Side-chain changes in a minibinder for a putative pre-16S rRNA nuclease

The target, a putative pre-16S rRNA nuclease from Flavobacteriales: MSKILAIDFGLKRTGLALSDEGQLFAFGLKTIDSKTLMDELKVLVMKEKIVEIVIGEPKRLDASDSHITQNVRLLKEAVQKNFPEVTVNLLDERFTSKMASAVIAQSGLKKKSREQKGLIDTVSAAIILQDYLQTRIK

The starting binder, 75 residues long: SKKKIVFNLLKQVKKVVPEEDLDEFEKAYKKAKSGDEDPKEILKFLLSLMKKQFKYNPNKKVQHIFILLQVILQQ

A model of the two together, with the target as the first chain:
């Protein structure tokens, strides 16, 4: 088997998480400026044995986020073109994001802190990936 | 603020720690209260407890706490 990368895409910040080669455990990688995402992916795909990229599809119920949904679709297309050997899937984050928010809120991490914003986004990406991995374990 | 995060994590871990690890967990809790231990060392201990639980426990809360600890310690 090989690794799965999760992308929790946002307009300004993007959280990244990576699985192990056995696809059992999700690890938080980092949070990056969303503008640098494709450059980061080129490095990560070359460095890691990534066979699948999953992209969170947030806020389908919020009309104010129609631009982020379009950007996620365009991101999927760009990733598929740049990495044709990598499987690319969209994930519905509605329920996973709610659970991640609860764990983060109970920790005392605060979105107001710039330093802690990055940690929160990284944790969210890793939780999304871990929950995805659990749906695939049989 | 780091001290507050450690206490919040101790409270979350307490809910899922198995009986066989309670004695060691309570020692870590006491060290956090007294300020005798570096917060980072307390977090490393909690991570080791959650890592042990992760493999044998499909509980999503355990898995999410493990991820939170792992990311915080990367700093």

The site has a helical face, where target M99, V103, L119, V123, A126 and I127 offer nonpolar surface beside Q130, D131 and Q134. Target Q106 to K110 runs from a helix into a loop, while L24 to G28 presents the rings of F25 and F27 and a stretch of strand backbone. The starting binder lays helix 4 across the site, with helix 1 at target Q106 and S107 and helix 3 at target F25.

All structures and all gains or losses in binding described here are computed, and none has been checked by measurement. Each design is made from, and compared with, the best one so far, called the template.

Design 1. N8F, in helix 1, ranks lower than the starting binder. The asparagine forms a hydrogen bond to the backbone of target S107. Phenylalanine rests against target Q106 and S107 but has no polar group to make that bond, and the binder shifts. The added nonpolar contact probably does not repay the loss.

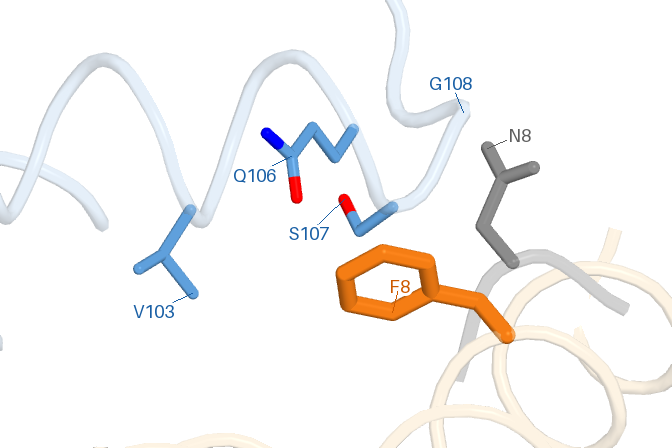
N8F beside target Q106 and S107, with the old side chain in gray, the new one in orange and target residues in blue. Here and below, any dashes link polar atoms that lie close in one sampled model; only those that persist from model to model count as bonds in the text.

Design 2. H64K, in helix 4, leaves the modelled interaction about as strong as before. Histidine touches target M99, V103 and I127 and hydrogen-bonds to D131, whereas lysine keeps only M99 and V103. As the binder moves, its K60 forms a salt bridge with target D131, which may offset the losses. The template stays the same.

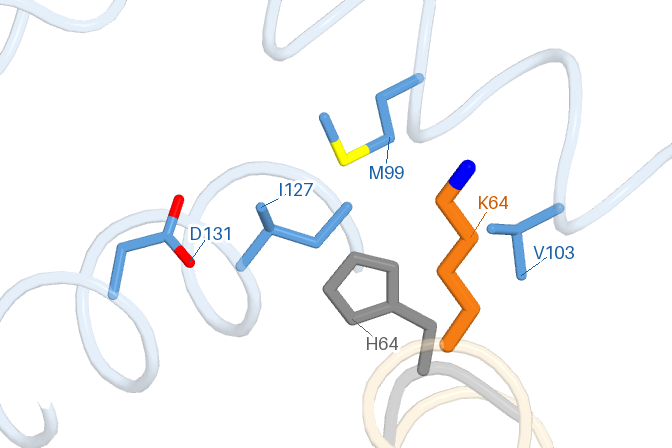
H64K with target M99, V103, I127 and D131.

Design 3. K60R and L68Y, both in helix 4, are together predicted to destabilize the complex. In the template, K60 lies against target M99, and L68 against target S107 and V123. The variant cannot be placed reliably, so its contacts are unknown. Tyrosine may be too bulky for the leucine's place, but this design alone cannot separate the changes.

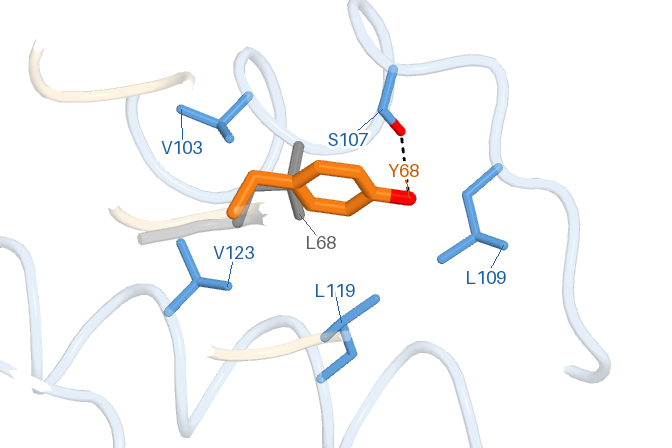
L68Y among target V103, S107, L109 and V123.

Design 4. With H64F and L68F, the modelled interface deteriorates. F64 retains the histidine's nonpolar neighbours but cannot hydrogen-bond to target D131. F68 reaches beyond target S107 and V123 to V103, I104 and L109. Touching more of the target is evidently not enough, although the cost could lie with either ring.

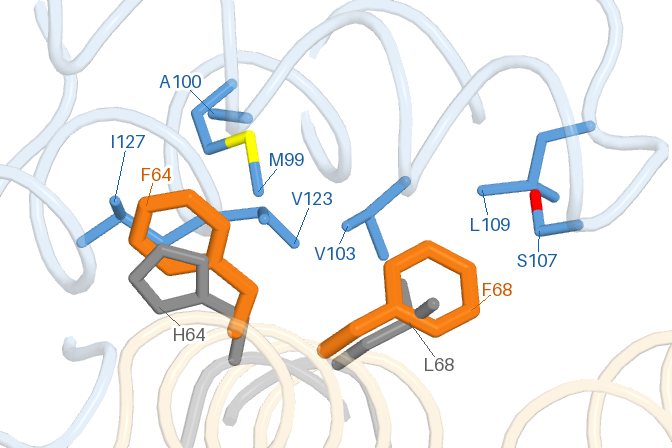
H64F and L68F against target M99, V103, S107, L109, V123 and I127.

Design 5. Q70S, in helix 4, ranks about level with the template and is not kept. Serine still touches target F27 but lacks the glutamine's hydrogen bond to the G28 backbone. New contacts elsewhere, including binder I5 with target L109 and binder K51 with target F25, may compensate.

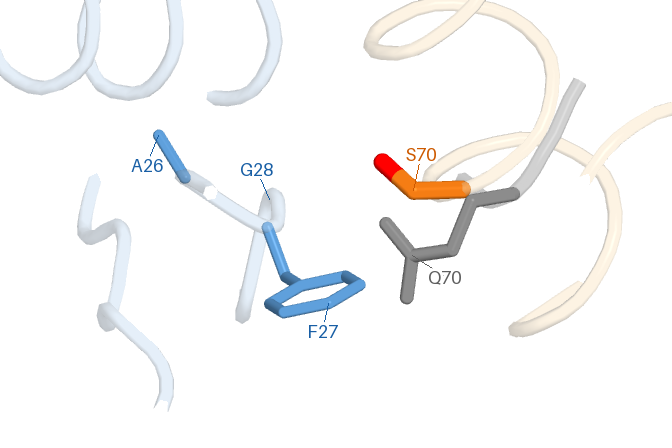
Q70S next to target A26, F27 and G28.

Design 6. K60R alone makes the modelled interaction stronger. Where lysine leaned on target M99, arginine forms a salt bridge with target D131, a pairing well suited to its flat, positively charged guanidinium group. Binder M50 and K51 also meet target F25, and binder Q74 bonds to the target L29 backbone, although helix 1 loses contacts. This design becomes the template, and its result points to L68Y as the liability in design 3.

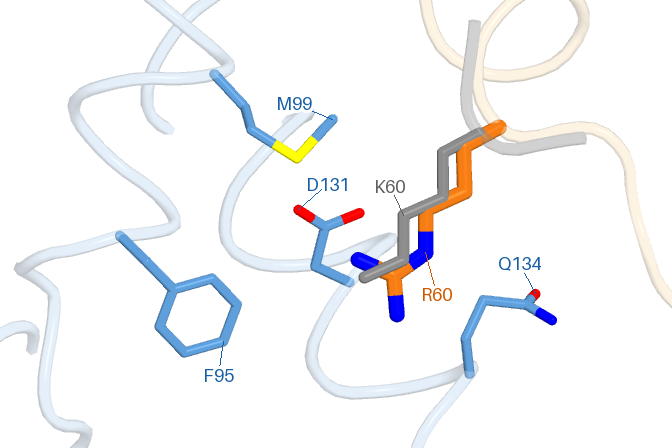
K60R with target F95, M99, D131 and Q134.

Design 7. I5V, in helix 1, ranks lower. Isoleucine only grazes target S107 to L109, while valine settles against L109 and binder N8 regains its bond to target S107. Across the interface, however, binder M50, F66 and Q74 lose contacts with target F25, F27 and L29, respectively. A closer fit at one edge may come at the expense of the other.

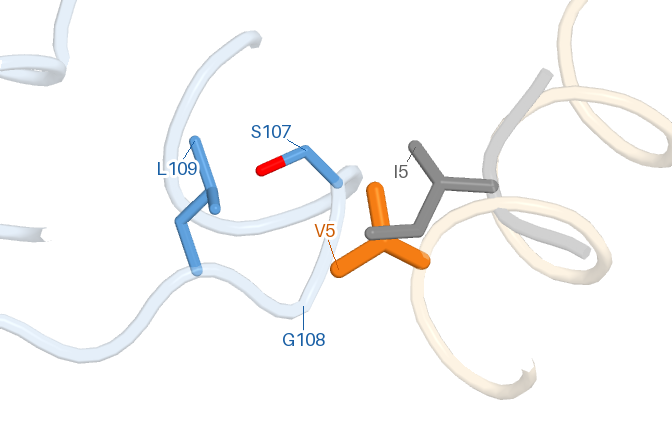
I5V beside target S107, G108 and L109.

Design 8. The modelled interaction gets weaker with K51D, in helix 3. Both side chains touch target F25, but binder Q74 loses its bond to the target L29 backbone. Lysine's long hydrocarbon stem is plausibly a better neighbour for an aromatic ring than a short carboxylate, though the contacts explain little here.

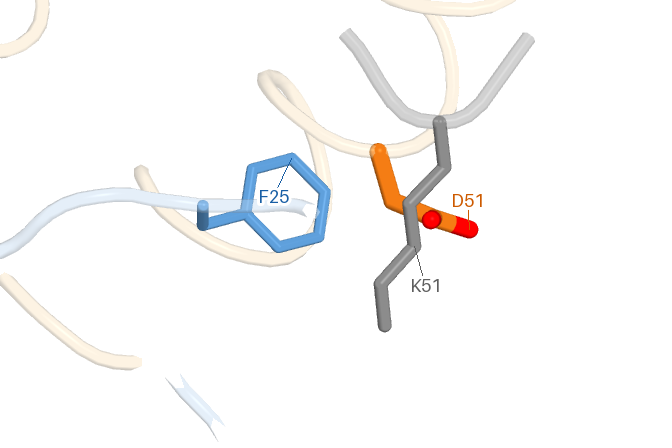
K51D next to target F25.

Design 9. L47F with I72K ranks far lower. The template sets L47, in helix 3, against target F25, and I72, in helix 4, against target L119. No dependable arrangement emerges for the variant. A larger ring could crowd the first contact, or a charge could spoil the nonpolar second, and the two effects cannot be told apart.

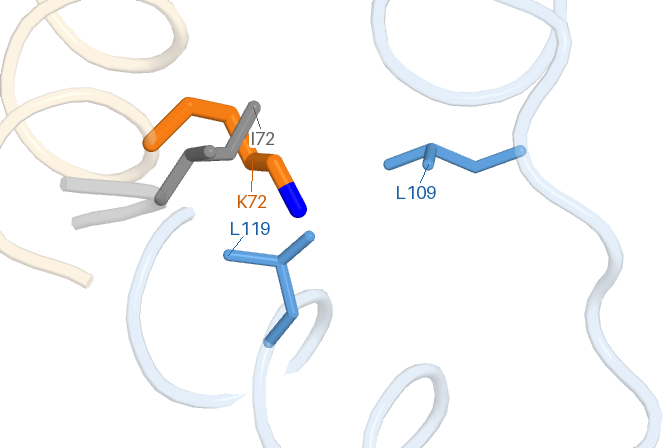
I72K near target L109 and L119.

Design 10. When I72S is combined with Q74E, near the end of helix 4, the modelled interaction gets much weaker. Serine offers little of the nonpolar surface that I72 presents to target L119. Glutamate lacks the amide donor that Q74 may use in its bond to the target L29 backbone. Either could matter, but the variant's position is too uncertain to say.

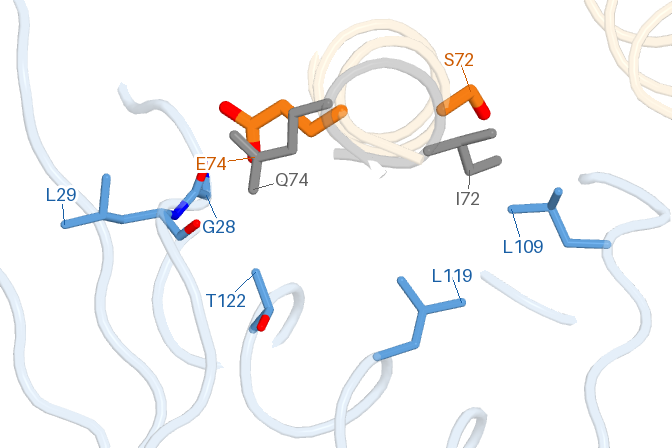
Q74E and I72S with target G28, L29, L109 and L119.

Design 11. Q70S, now in the presence of R60, is predicted to destabilize the complex. Serine here preserves both the contact with target F27 and the bond to the G28 backbone, so the cause may lie elsewhere. Binder H64 parts from target I127, binder I67 parts from target Q130, and binder K4 approaches the like charge of target K110. A change that is neutral in one template can thus be costly in another.

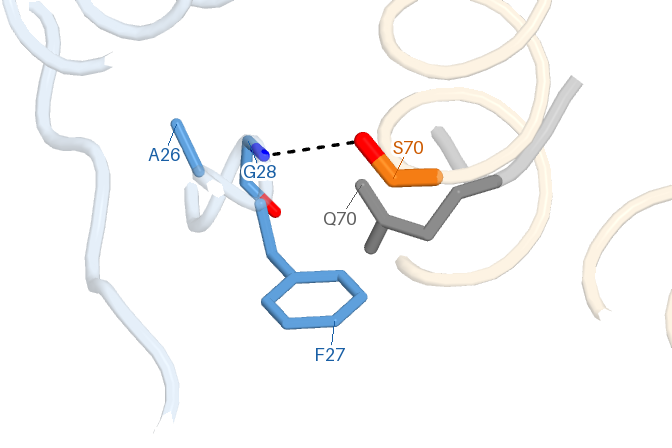
Q70S alongside target A26, F27 and G28.

Design 12. F54Y and L68D together rank far below the template. Before the change, F54 in helix 3 touches target L24, and L68 touches target S107 and V123. Afterwards the binder has no well-defined placement. Burying a carboxylate near a valine is expected to be costly, but the tyrosine's added hydroxyl may also contribute.

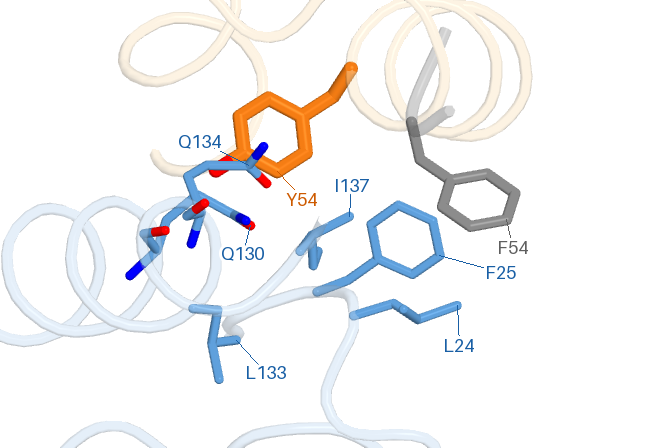
F54Y, with the variant laid onto the template's pose, near target L24, F25, Q130 and Q134.

Design 13. The modelled interface deteriorates sharply with I67P. Isoleucine, in the middle of helix 4, fits against target V123, A126, I127 and Q130, of which proline reaches only A126 and I127. Proline also lacks the backbone NH needed for a helical hydrogen bond, so it probably disturbs the main binding helix as well as its packing.

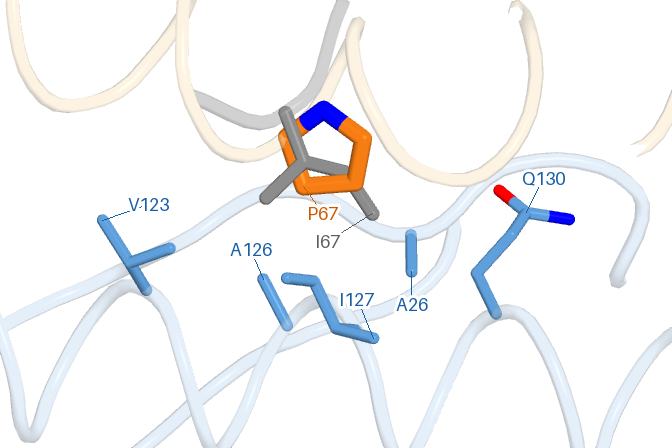
I67P facing target V123, A126, I127 and Q130.

Design 14. V71L, one turn further along helix 4, is predicted to destabilize the complex greatly. Valine nestles among target L119, T122 and V123. Leucine instead meets target L109 and L119, and the binder shifts, drawing its H64 off target I127 and its I67 off target V123. The space appears too tight for even one more carbon.

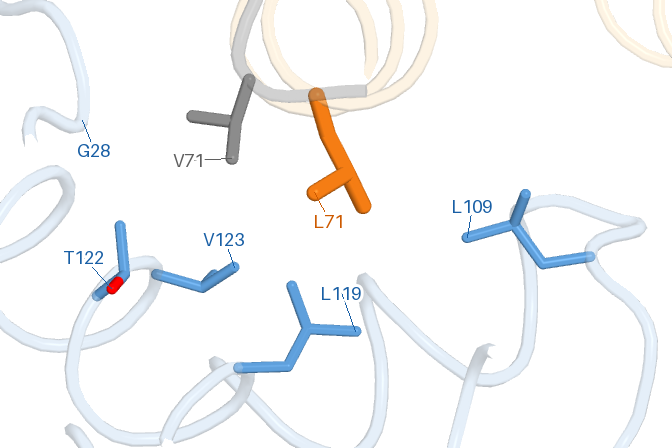
V71L among target L109, L119, T122 and V123.

Design 15. With K4R and F54L, the modelled interface improves. K4, in helix 1, has no lasting partner, but arginine hydrogen-bonds to the target G108 backbone and lies against K110 despite their like charges. At binder position 54, contact moves from target L24 to F25. Either the new bond or the new packing could explain the gain, and both changes are carried forward with R60.

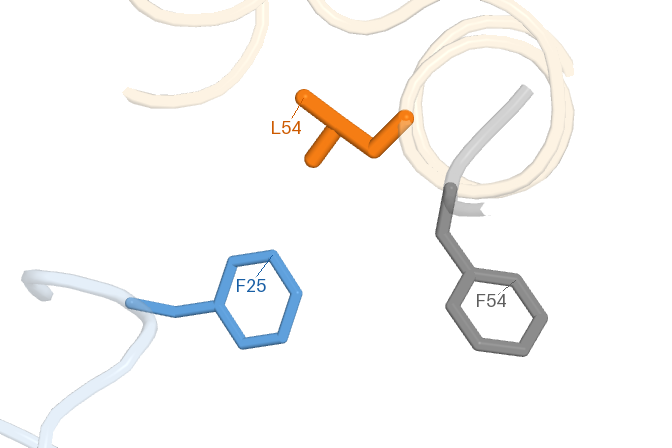
F54L beside target F25, with the old binder laid onto the new pose.

Design 16. Q70H makes the modelled interaction far weaker. Histidine stays against target F27 but loses the bond to the G28 backbone, while binder L68 and Q75 leave target V123 and L119, respectively. Design 5 loses the same bond without penalty, so the rigid ring may also fit poorly against the strand.

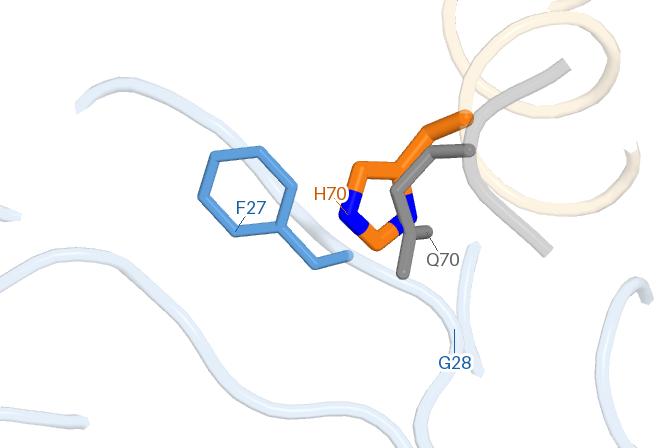
Q70H with target F27 and G28.

Design 17. L68M ranks higher. Like leucine, methionine touches target V103 and S107, but it exchanges V123 for Q106. The binder shifts so that its N8 bonds to the backbone of target Q106 and S107, its Q12 bonds to that of Q106, and its R4 moves away from target K110. The flexible, unbranched side chain may allow helix 1 to seat better. M68 joins the template.

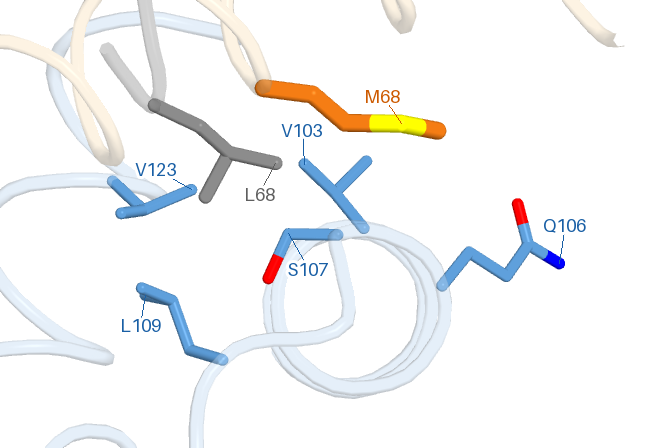
L68M among target V103, Q106, S107 and V123.

Design 18. L9S with L54Y is predicted to destabilize the complex severely. In the template, L9 of helix 1 scarcely reaches target S107, and L54 rests on target F25. The variant yields no trustworthy contacts. Serine might loosen the binder's own fold, or tyrosine might fit poorly near target F25. Y54 also appears in design 12, but is never tested alone.

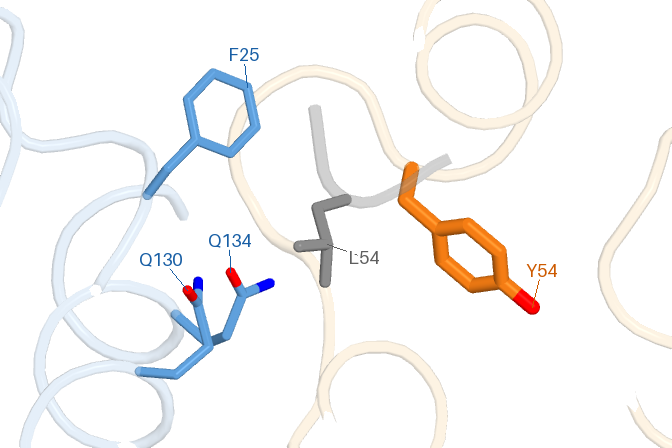
L54Y, with the variant laid onto the template's pose, near target F25, Q130 and Q134.

The best overall is design 17, which carries K4R, F54L, K60R and L68M. It ranks far above the starting binder, and its interface is predicted with confidence.

Its sequence: SKKRIVFNLLKQVKKVVPEEDLDEFEKAYKKAKSGDEDPKEILKFLLSLMKKQLKYNPNRKVQHIFIMLQVILQQ

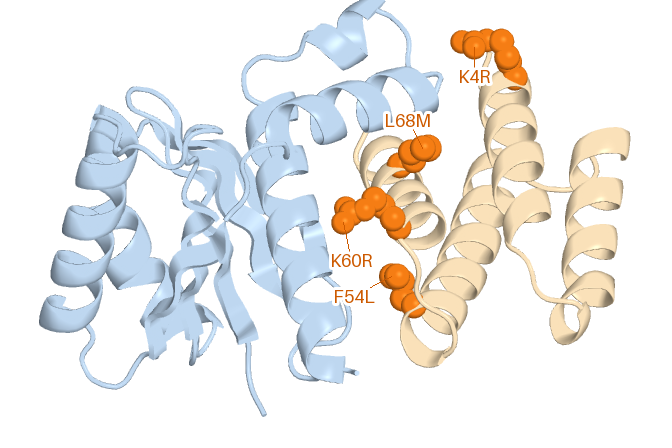
The whole final complex, with the target in pale blue, the binder in pale orange and side chains that differ from the start as orange spheres.

The predictions favor an unbroken helix 4 with closely fitted nonpolar side chains along the target's helical face. They prefer isoleucine at binder position 67, against target V103, A126 and I127, a compact valine at 71, and a flexible methionine at 68, beside target V103, Q106 and S107.

Around this centre, they favor polar groups with definite partners: binder R60 pairs with target D131, binder Q70 and Q74 bond to the target backbone around G28, and binder R4, N8 and Q12 bond to the backbone from target Q106 to G108. Target F25 is covered by the hydrocarbon portions of binder K51, L54, K55 and F66. R4 and L54 are supported only as a pair.

The clearest things to avoid in the binder are proline at 67, leucine at 71 and histidine at 70, followed by tyrosine at 68, aspartate at 51, phenylalanine at 8, valine at 5 and, alongside R60, serine at 70. Aspartate at 68, lysine or serine at 72, and tyrosine at 54 are also suspect, though they appear only with other changes.